# Editing a minibinder against 2-hydroxymuconate tautomerase

Target, a bacterial 2-hydroxymuconate tautomerase: MPVVQFHLADDKYSVEQCEELMVKASKLYSSVLGSPMERVRVFIQFHKPWAMATAGKPVSRGGAVAPYFCFIVLEGRSLDQRQALIEGFTDLIASVLGEEKQLVRGACWPVPPEDWGIGGKPASELRKDEISQRQQQVGRTP

Starting minibinder, 85 residues: GNYPPKDPRVREALKRVVRRLAAKGEIPAGEARFAMKLVDRGEFYADSIMGQNLREAIREFGDFGELEEDARLVLEWFEEAEAAN

Co-folded model of the target and the binder:
């Protein structure tokens, strides 16, 4: 269920920086949500300078490069969890990519579980299965 | 599994250690702040994904300086929680 997309300038960052961002973002996401790592997806969308604009100015014409991210959580995640992810993804962009935090924007997209598909089934149906399995379980770790 | 630290010394040590990890760039500051809120609420569980990730980060970091006793106390708590499971 946790899916994050980073929108970055093309040809600005090394492969190593991009890989570090994706690995650290995955760990943050799993940690804050308590979601197994196998459910986490991270994508980077690279944009050419003529396909990005900031303050009405394309980067190709001197506009600032301003990273953007958006991420999915299922509805019901606490405000503290959502804000920790917004701050944490921003922190990672600044520390890993060397960007100014002030230029970074990001959005949390809460999705109803019935509208989130996993293998063609809604997450709401998989939740029912997880609840049933927990009712049979005593003393297990998540 | 539902093993929050019950000893106030462990809770305070955990917050100091988590803050140090963030200050040294081992975890994002936003994650550290969230973890400390969970500790204060009694909602930081040893067997959570966050808990086990922080346990691993504490073991791997290894350079706590004046917080070495705090790190030891926190790791002992993780061992105790694991043994009680």
């Amino acid at each position: 269920m946790p899916v994050v997309q980073f929108h970055l300038a093309d040809d600005k960052y090394s492969v190593e920086q991009c890989e570090e961002l994706m690995v650290k973002a995955s760990k943050l996401y799993s940690s804050v949500l308590g979601s197994p790592m196998e459910r986490v997806r991270v994508f980077i969308q690279f944009h050419k300078p003529w396909a990005m604009a900031t303050a009405g100015k394309p980067v190709s014409r001197g506009g600032a490069v301003a990273p953007y991210f958006c991420f999915i959580v299922l509805e019901g995640r606490s405000l503290d969890q959502r804000q920790a992810l917004i701050e944490g993804f921003t922190d990672l962009i600044a520390s890993v990519l060397g960007e100014e935090k002030q230029l970074v924007r990001g959005a949390c997209w809460p999705v109803p579980p019935e509208d989130w598909g996993i293998g063609g089934k809604p997450a709401s149906e998989l939740r029912k299965d997880e609840i049933s399995q927990r009712q049979q379980q005593v003393g297990r770790t998540p | 599994g539902n093993y929050p630290p019950k000893d106030p010394r462990v809770r305070e040590a955990l917050k100091r250690v988590v803050r140090r990890l963030a200050a040294k760039g081992e975890i994002p500051a936003g994650e550290a702040r969230f973890a400390m809120k969970l500790v204060d609420r009694g909602e930081f569980y040893a067997d959570s994904i966050m808990g086990q990730n922080l346990r691993e980060a504490i073991r791997e970091f290894g350079d706590f300086g004046e917080l070495e006793e705090d790190a030891r106390l926190v790791l002992e708590w993780f061992e105790e929680a694991e043994a009680a499971n």

The site is mostly helical. The target presents Lys27, Leu28, Ser30, Ser31 and Val32 along one stretch, followed by a loop at Gly34, Ser35 and Pro36. Another helical stretch supplies Asp80, Gln81, Ala84, Glu87, Gly88, Asp91 and Leu92. The binder meets this mixed nonpolar and acidic surface with helix 2, the loop before it, and helix 3.

All structures and outcomes here are computed, and none has been measured. Each step is compared with the parent sequence, meaning the best design up to that point.

## Step 1: P28K+A29H+N53H

Once P28K+A29H+N53H is introduced, the binder is predicted to bind far more loosely. In the parent, binder Pro28 rests against target Leu28, Gly88, Asp91 and Leu92, the backbone of binder Ala29 hydrogen bonds to target Asp91, and binder Asn53 touches target Lys27. The variant cannot be placed reliably, so there are no new contacts to interpret, and it is dropped.

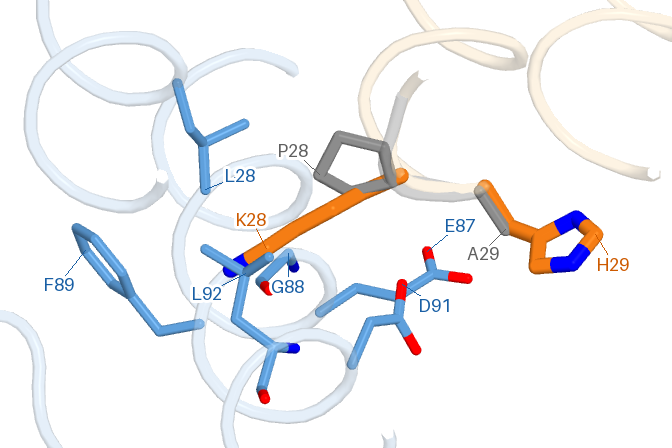
P28K and A29H laid onto the parent's pose near target Leu28, Gly88, Asp91 and Leu92, with old side chains gray, new ones orange and target residues blue. Each close-up shows one of several predicted models, with close polar atoms joined by dashes; the text goes by what most predictions agree on, which may be fewer bonds.

## Step 2: A29H

With A29H alone, the result is a tighter predicted binder than the parent sequence. Binder His29 keeps alanine's backbone hydrogen bond to target Asp91, so the contacts do not explain the gain. It does suggest that the trouble in step 1 involved P28K, N53H or both. A29H is carried forward.

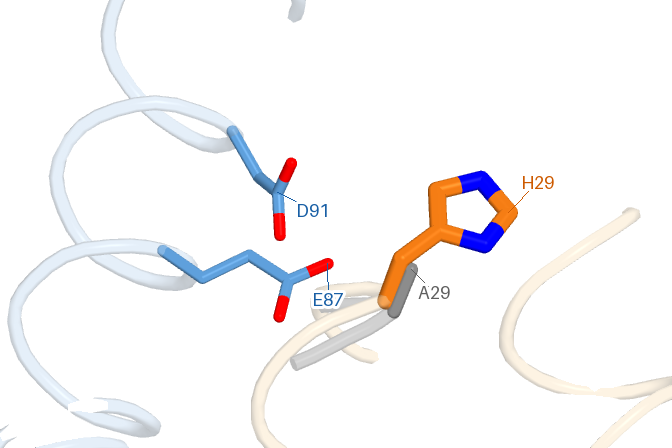
A29H beside target Glu87 and Asp91.

## Step 3: N2P+H29P+I49P

Under N2P+H29P+I49P, interaction with the target is expected to be strongly disfavoured. Binder position 2 makes no lasting contact either way. Binder Pro29, lacking an amide hydrogen, leans on target Asp91 without the hydrogen bond. Binder Ile49 touched target Gly34 and Ser35, whereas proline reaches only Gly34. These effects cannot be separated here, and the parent stays.

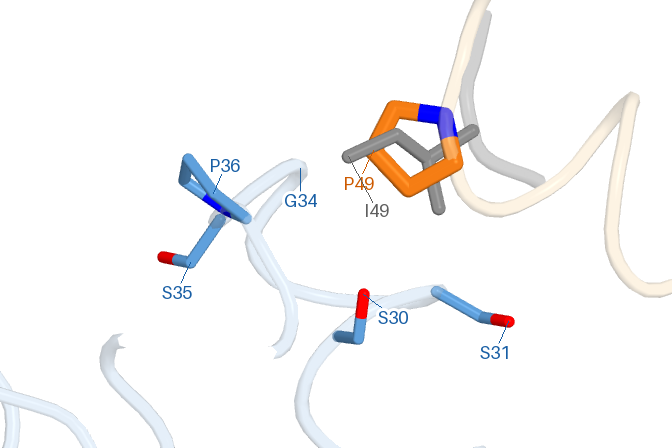
I49P near target Ser31, Gly34, Ser35 and Pro36.

## Step 4: I49P

I49P by itself greatly weakens predicted binding, so it could account for step 3. The contact with target Ser35 goes again, and binder Met50 loses target Val32. A new hydrogen bond from binder Asn53 to target Ser31 does not compensate. Proline probably both covers less of the target loop and disturbs how helix 3 sits. Isoleucine stays.

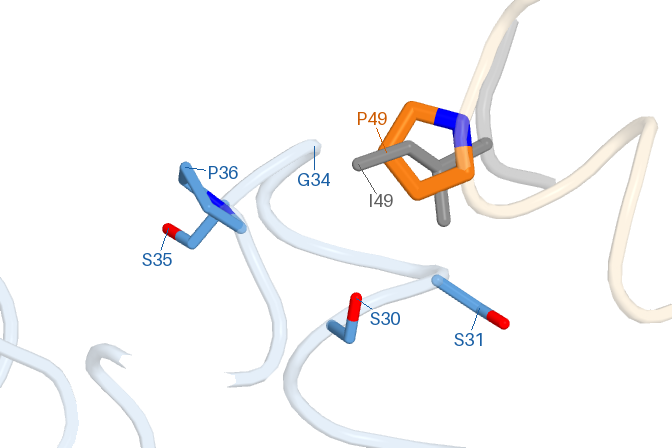
I49P with target Ser30, Ser31 and the loop from Gly34 to Pro36.

## Step 5: A23E+H29P+G30A

For A23E+H29P+G30A, the predicted outcome is a gain of affinity. Binder Ala30 keeps glycine's backbone hydrogen bond to target Asp91 and adds packing against target Glu87. Binder Pro29 trades histidine's backbone hydrogen bond for packing against that same Asp91. Binder position 23 stays out of steady contact, and binder Pro28 loses target Leu28.

Proline often suits the start of a helix, and alanine favours helix more than glycine does, so helix 2 may be better organised. No single edit can take the credit, and all three enter the parent sequence.

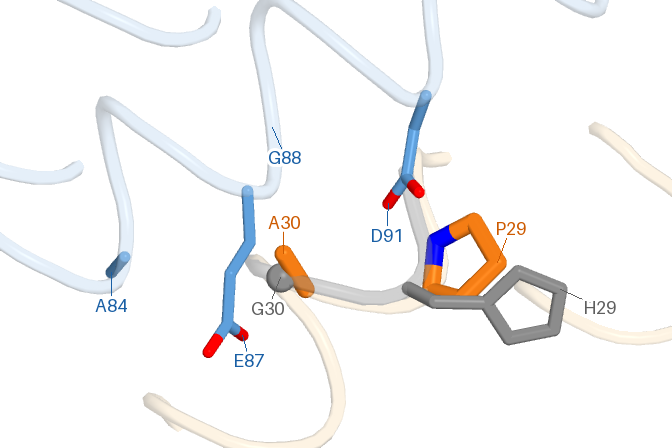
G30A and H29P facing target Ala84, Glu87, Gly88 and Asp91.

## Step 6: R19E+A30G+M36A

The R19E+A30G+M36A combination sharply reduces predicted affinity. Binder Gly30 still hydrogen bonds to target Asp91 but gives up the packing against target Glu87. Binder positions 19 and 36 have no steady target contact before or after, so any contribution from them is probably indirect, perhaps through the fold. None is kept.

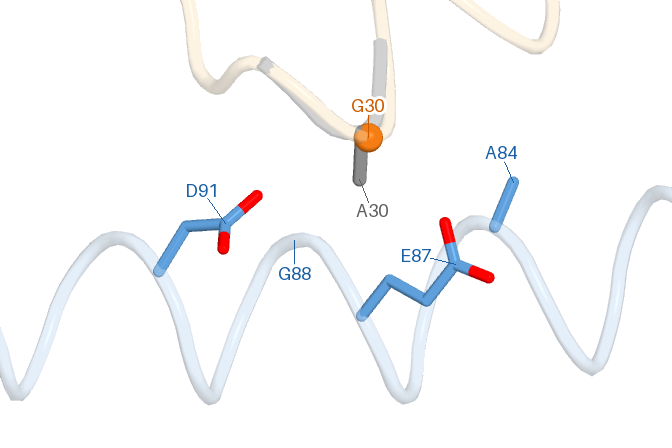
A30G opposite target Ala84, Glu87, Gly88 and Asp91.

## Step 7: A71L

Once A71L is made, the binder is expected to hold the target more loosely. Neither residue at this position in binder helix 4 engages the target, so the contacts offer no explanation. The larger leucine might crowd the binder's own structure. Alanine stays.

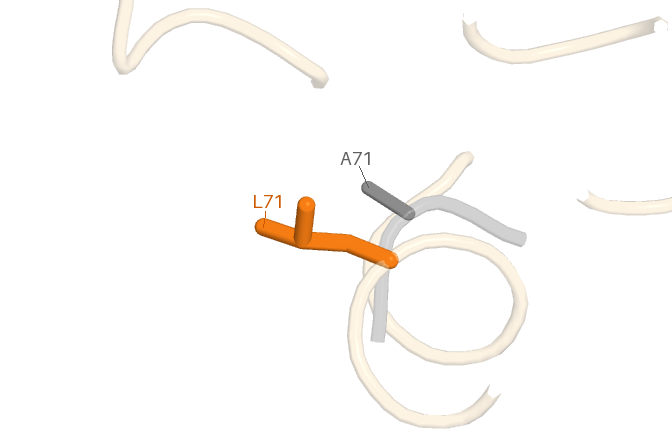
A71L in the binder, with no target residue close enough to draw.

## Step 8: F34L

With F34L, the result is a looser predicted binder than the parent sequence. Binder Phe34 bridges both helical stretches of the target, touching Val32, Asp80, Gln81 and Ala84. Leucine misses Gln81, and binder Met50 also loses target Val32. Hydrophobicity alone seems insufficient here, with the ring's size and shape likely to matter. Phenylalanine stays.

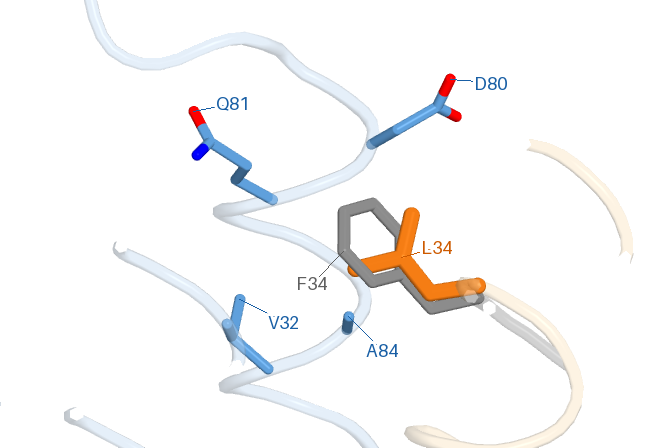
F34L among target Val32, Asp80, Gln81 and Ala84.

## Step 9: P29K+A30G+M36K

Under P29K+A30G+M36K, binding is predicted to be heavily disfavoured. Binder Lys29 and Gly30 both make backbone hydrogen bonds to target Asp91, but proline's packing there and alanine's against target Glu87 are gone. Binder position 36 remains off the interface. As in step 6, positions 30 and 36 change together, so their effects stay entangled. The parent is unchanged.

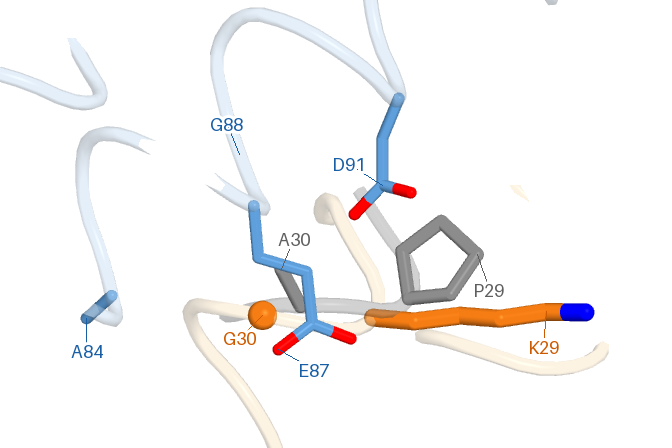
A30G and P29K near target Ala84, Glu87, Gly88 and Asp91.

## Step 10: E68D

E68D in the binder leaves predicted binding about as it is. The edit shortens a helix 4 side chain while preserving its charge, and neither version has a lasting target contact, which fits a neutral result. It is not carried forward.

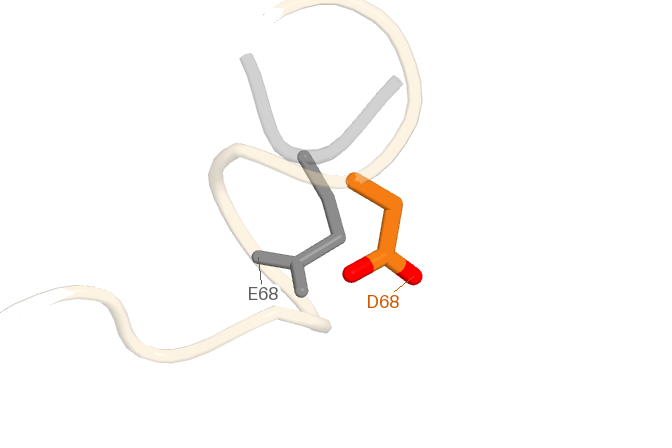
E68D in the binder, with no target residue near enough to show.

## Step 11: P29A

For P29A, the predicted outcome is a loss of affinity. Binder Pro29 sits against target Asp91, while alanine only grazes it. This isolated edit suggests that proline contributes, through packing, backbone restraint or both. Alanine has now fared worse than both histidine and proline here, though in different backgrounds. Proline stays.

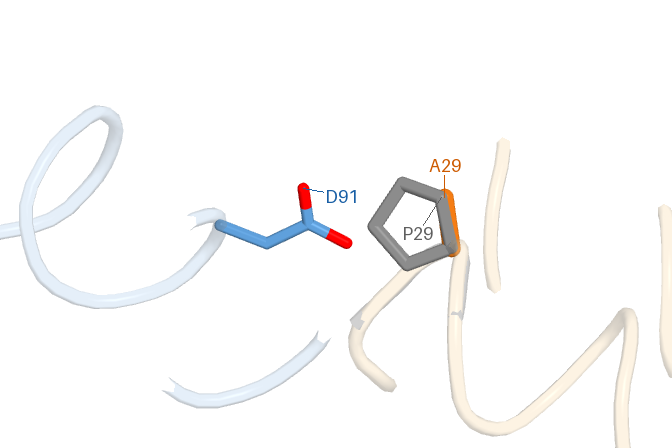
P29A next to target Asp91.

## Step 12: P29Q+R33E+F34G

The P29Q+R33E+F34G combination greatly reduces computed affinity. No dependable bound arrangement emerges, so only the parent's contacts can guide an explanation. The edits remove the proline against target Asp91, replace the arginine that pairs with target Glu87 by a like-charged glutamate, and strip away the bridging aromatic ring. Any of these could hurt, and all are discarded.

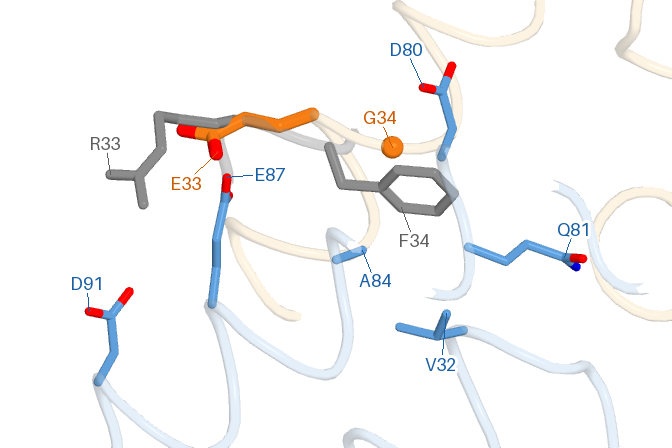
F34G and R33E with target Val32, Asp80, Gln81, Ala84 and Glu87.

## Step 13: P28N+M50T+N53H

Once P28N+M50T+N53H is in place, the binder is modelled as binding more loosely. Binder Pro28 touched target Asp91 and Leu92, whereas asparagine meets target Leu28 and Gly88, hydrogen bonding to the latter's backbone. Binder Thr50 hydrogen bonds to the backbone of target Ser31 but lacks methionine's contact with target Val32. Binder Asn53, by now only brushing the target, becomes a histidine that touches target Ser30 and Ser31 and hydrogen bonds to Ser30.

Meanwhile, binder Pro29 and Ala30 both lose target Asp91, and binder Glu31 loses target Leu28. The new contacts apparently do not repay these losses, and the parent stays.

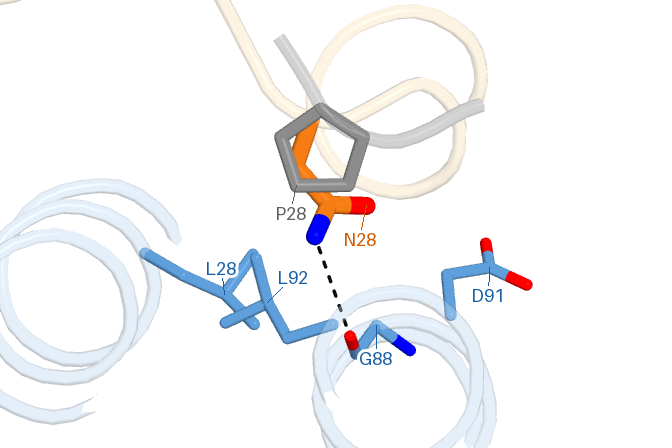
P28N among target Leu28, Gly88, Asp91 and Leu92.

## Step 14: R41M

With R41M, the result is a looser predicted binder than the parent sequence. Binder Arg41 forms a salt bridge with target Asp80, while neutral methionine finds no stable partner. Binder Ile49 gains a contact with target Ser30, but the charge pair appears to be worth more. Arginine stays.

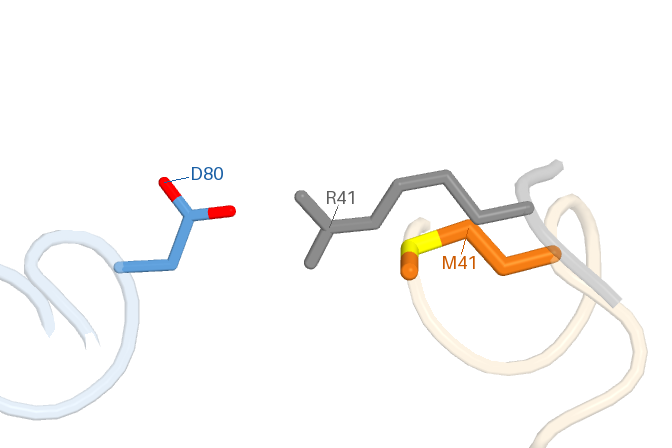
R41M beside target Asp80.

## Step 15: M50A

Under M50A, interaction with the target is expected to be disfavoured. Binder Met50 covers target Ser31 and Val32, and alanine reaches only Ser31. Binder Gly25 gains a backbone hydrogen bond to target Lys24, and binder Pro28 regains target Leu28 and Gly88. Even so, the long nonpolar side chain seems more valuable, and methionine stays.

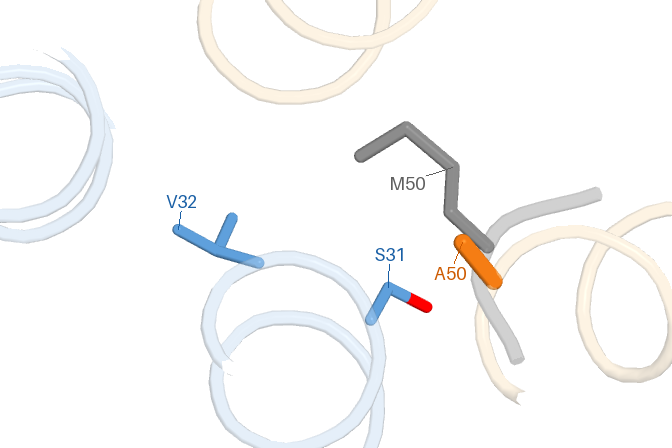
M50A facing target Ser31 and Val32.

## Step 16: P28Q+M50F+N53D

P28Q+M50F+N53D in the binder greatly weakens predicted binding. The binder shifts on the target, its Gln28 touching target Leu28 and hydrogen bonding to the backbone of target Lys24. Binder Phe50 and Asp53 only skim target Ser31, and methionine's contact with target Val32 is gone.

Binder Pro29 and Ala30 lose their hold on the target. Binder Arg33 gains a salt bridge to target Asp91, but binder Glu43 approaches the like-charged target Asp80. The cost probably reflects this whole rearrangement, and no edit is kept.

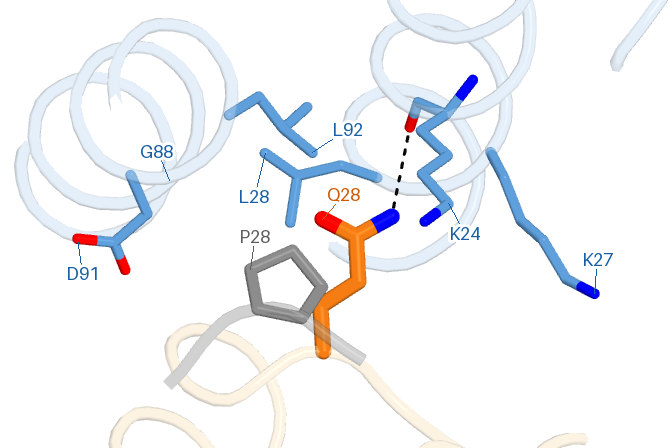
P28Q near target Lys24, Lys27, Leu28, Asp91 and Leu92.

## Step 17: P4R+P29A+E80K

For P4R+P29A+E80K, the predicted outcome is a large loss of affinity. Binder Ala29 again only grazes target Asp91, and binder Met50 loses target Val32. Binder positions 4 and 80 make no steady target contact, yet the loss exceeds that of P29A alone, suggesting an indirect cost from one or both. The parent stays.

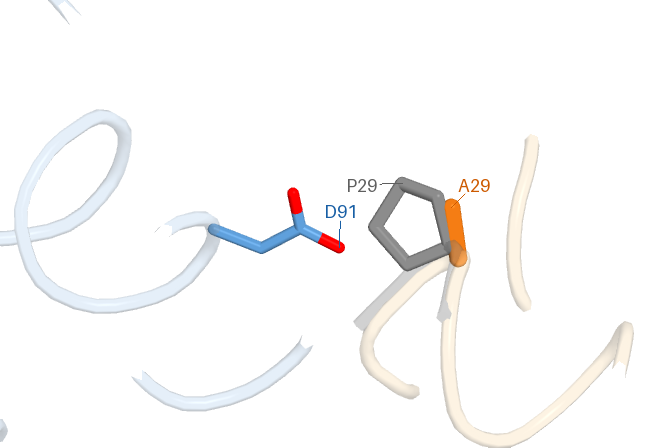
P29A alongside target Asp91.

## The resulting design

The best design comes from step 5 and is predicted to bind far better than the start. Relative to the starting sequence it carries A23E+A29P+G30A, with proline having replaced the histidine adopted in step 2.

Final sequence: GNYPPKDPRVREALKRVVRRLAEKGEIPPAEARFAMKLVDRGEFYADSIMGQNLREAIREFGDFGELEEDARLVLEWFEEAEAAN

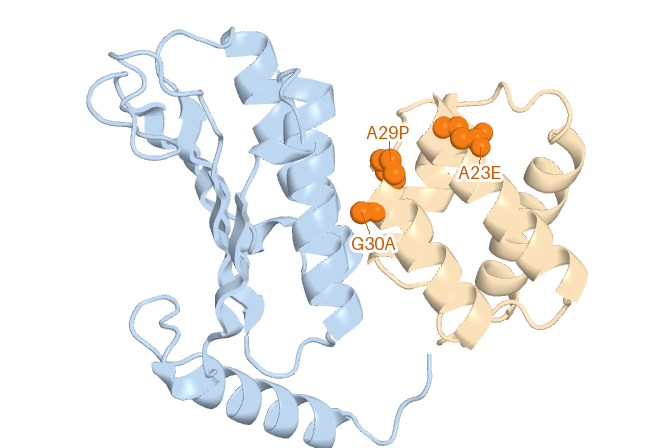
The whole final complex, with the target pale blue, the binder pale orange and side chains that differ from the start as orange spheres.

## What this target wants from a binder

The predictions favour a compact start to binder helix 2, seated on target Asp91. Binder Pro28 and Pro29 pack there, while binder Ala30 supplies a backbone hydrogen bond and touches target Glu87. Of these, only Pro29 is supported by a single edit.

Further along, they favour positive side chains facing the target's acids: binder Arg33 at target Glu87, and binder Lys37 and Arg41 at target Asp80, with Arg41 the one tested alone. Binder Glu31, never edited, touches target Leu28 and hydrogen bonds to target Ser31. The preferred nonpolar contacts are an aromatic ring at binder position 34, isoleucine at 49 against the target loop, and a long, flexible methionine at 50 reaching target Val32.

The predictions argue against shrinking binder positions 34 or 50, placing proline at 49, or removing the charge at 41. Variants that gain hydrogen bonds elsewhere while pulling binder Pro29 and Ala30 off target Asp91 also fare worse, and even positions outside the interface can carry a predicted cost.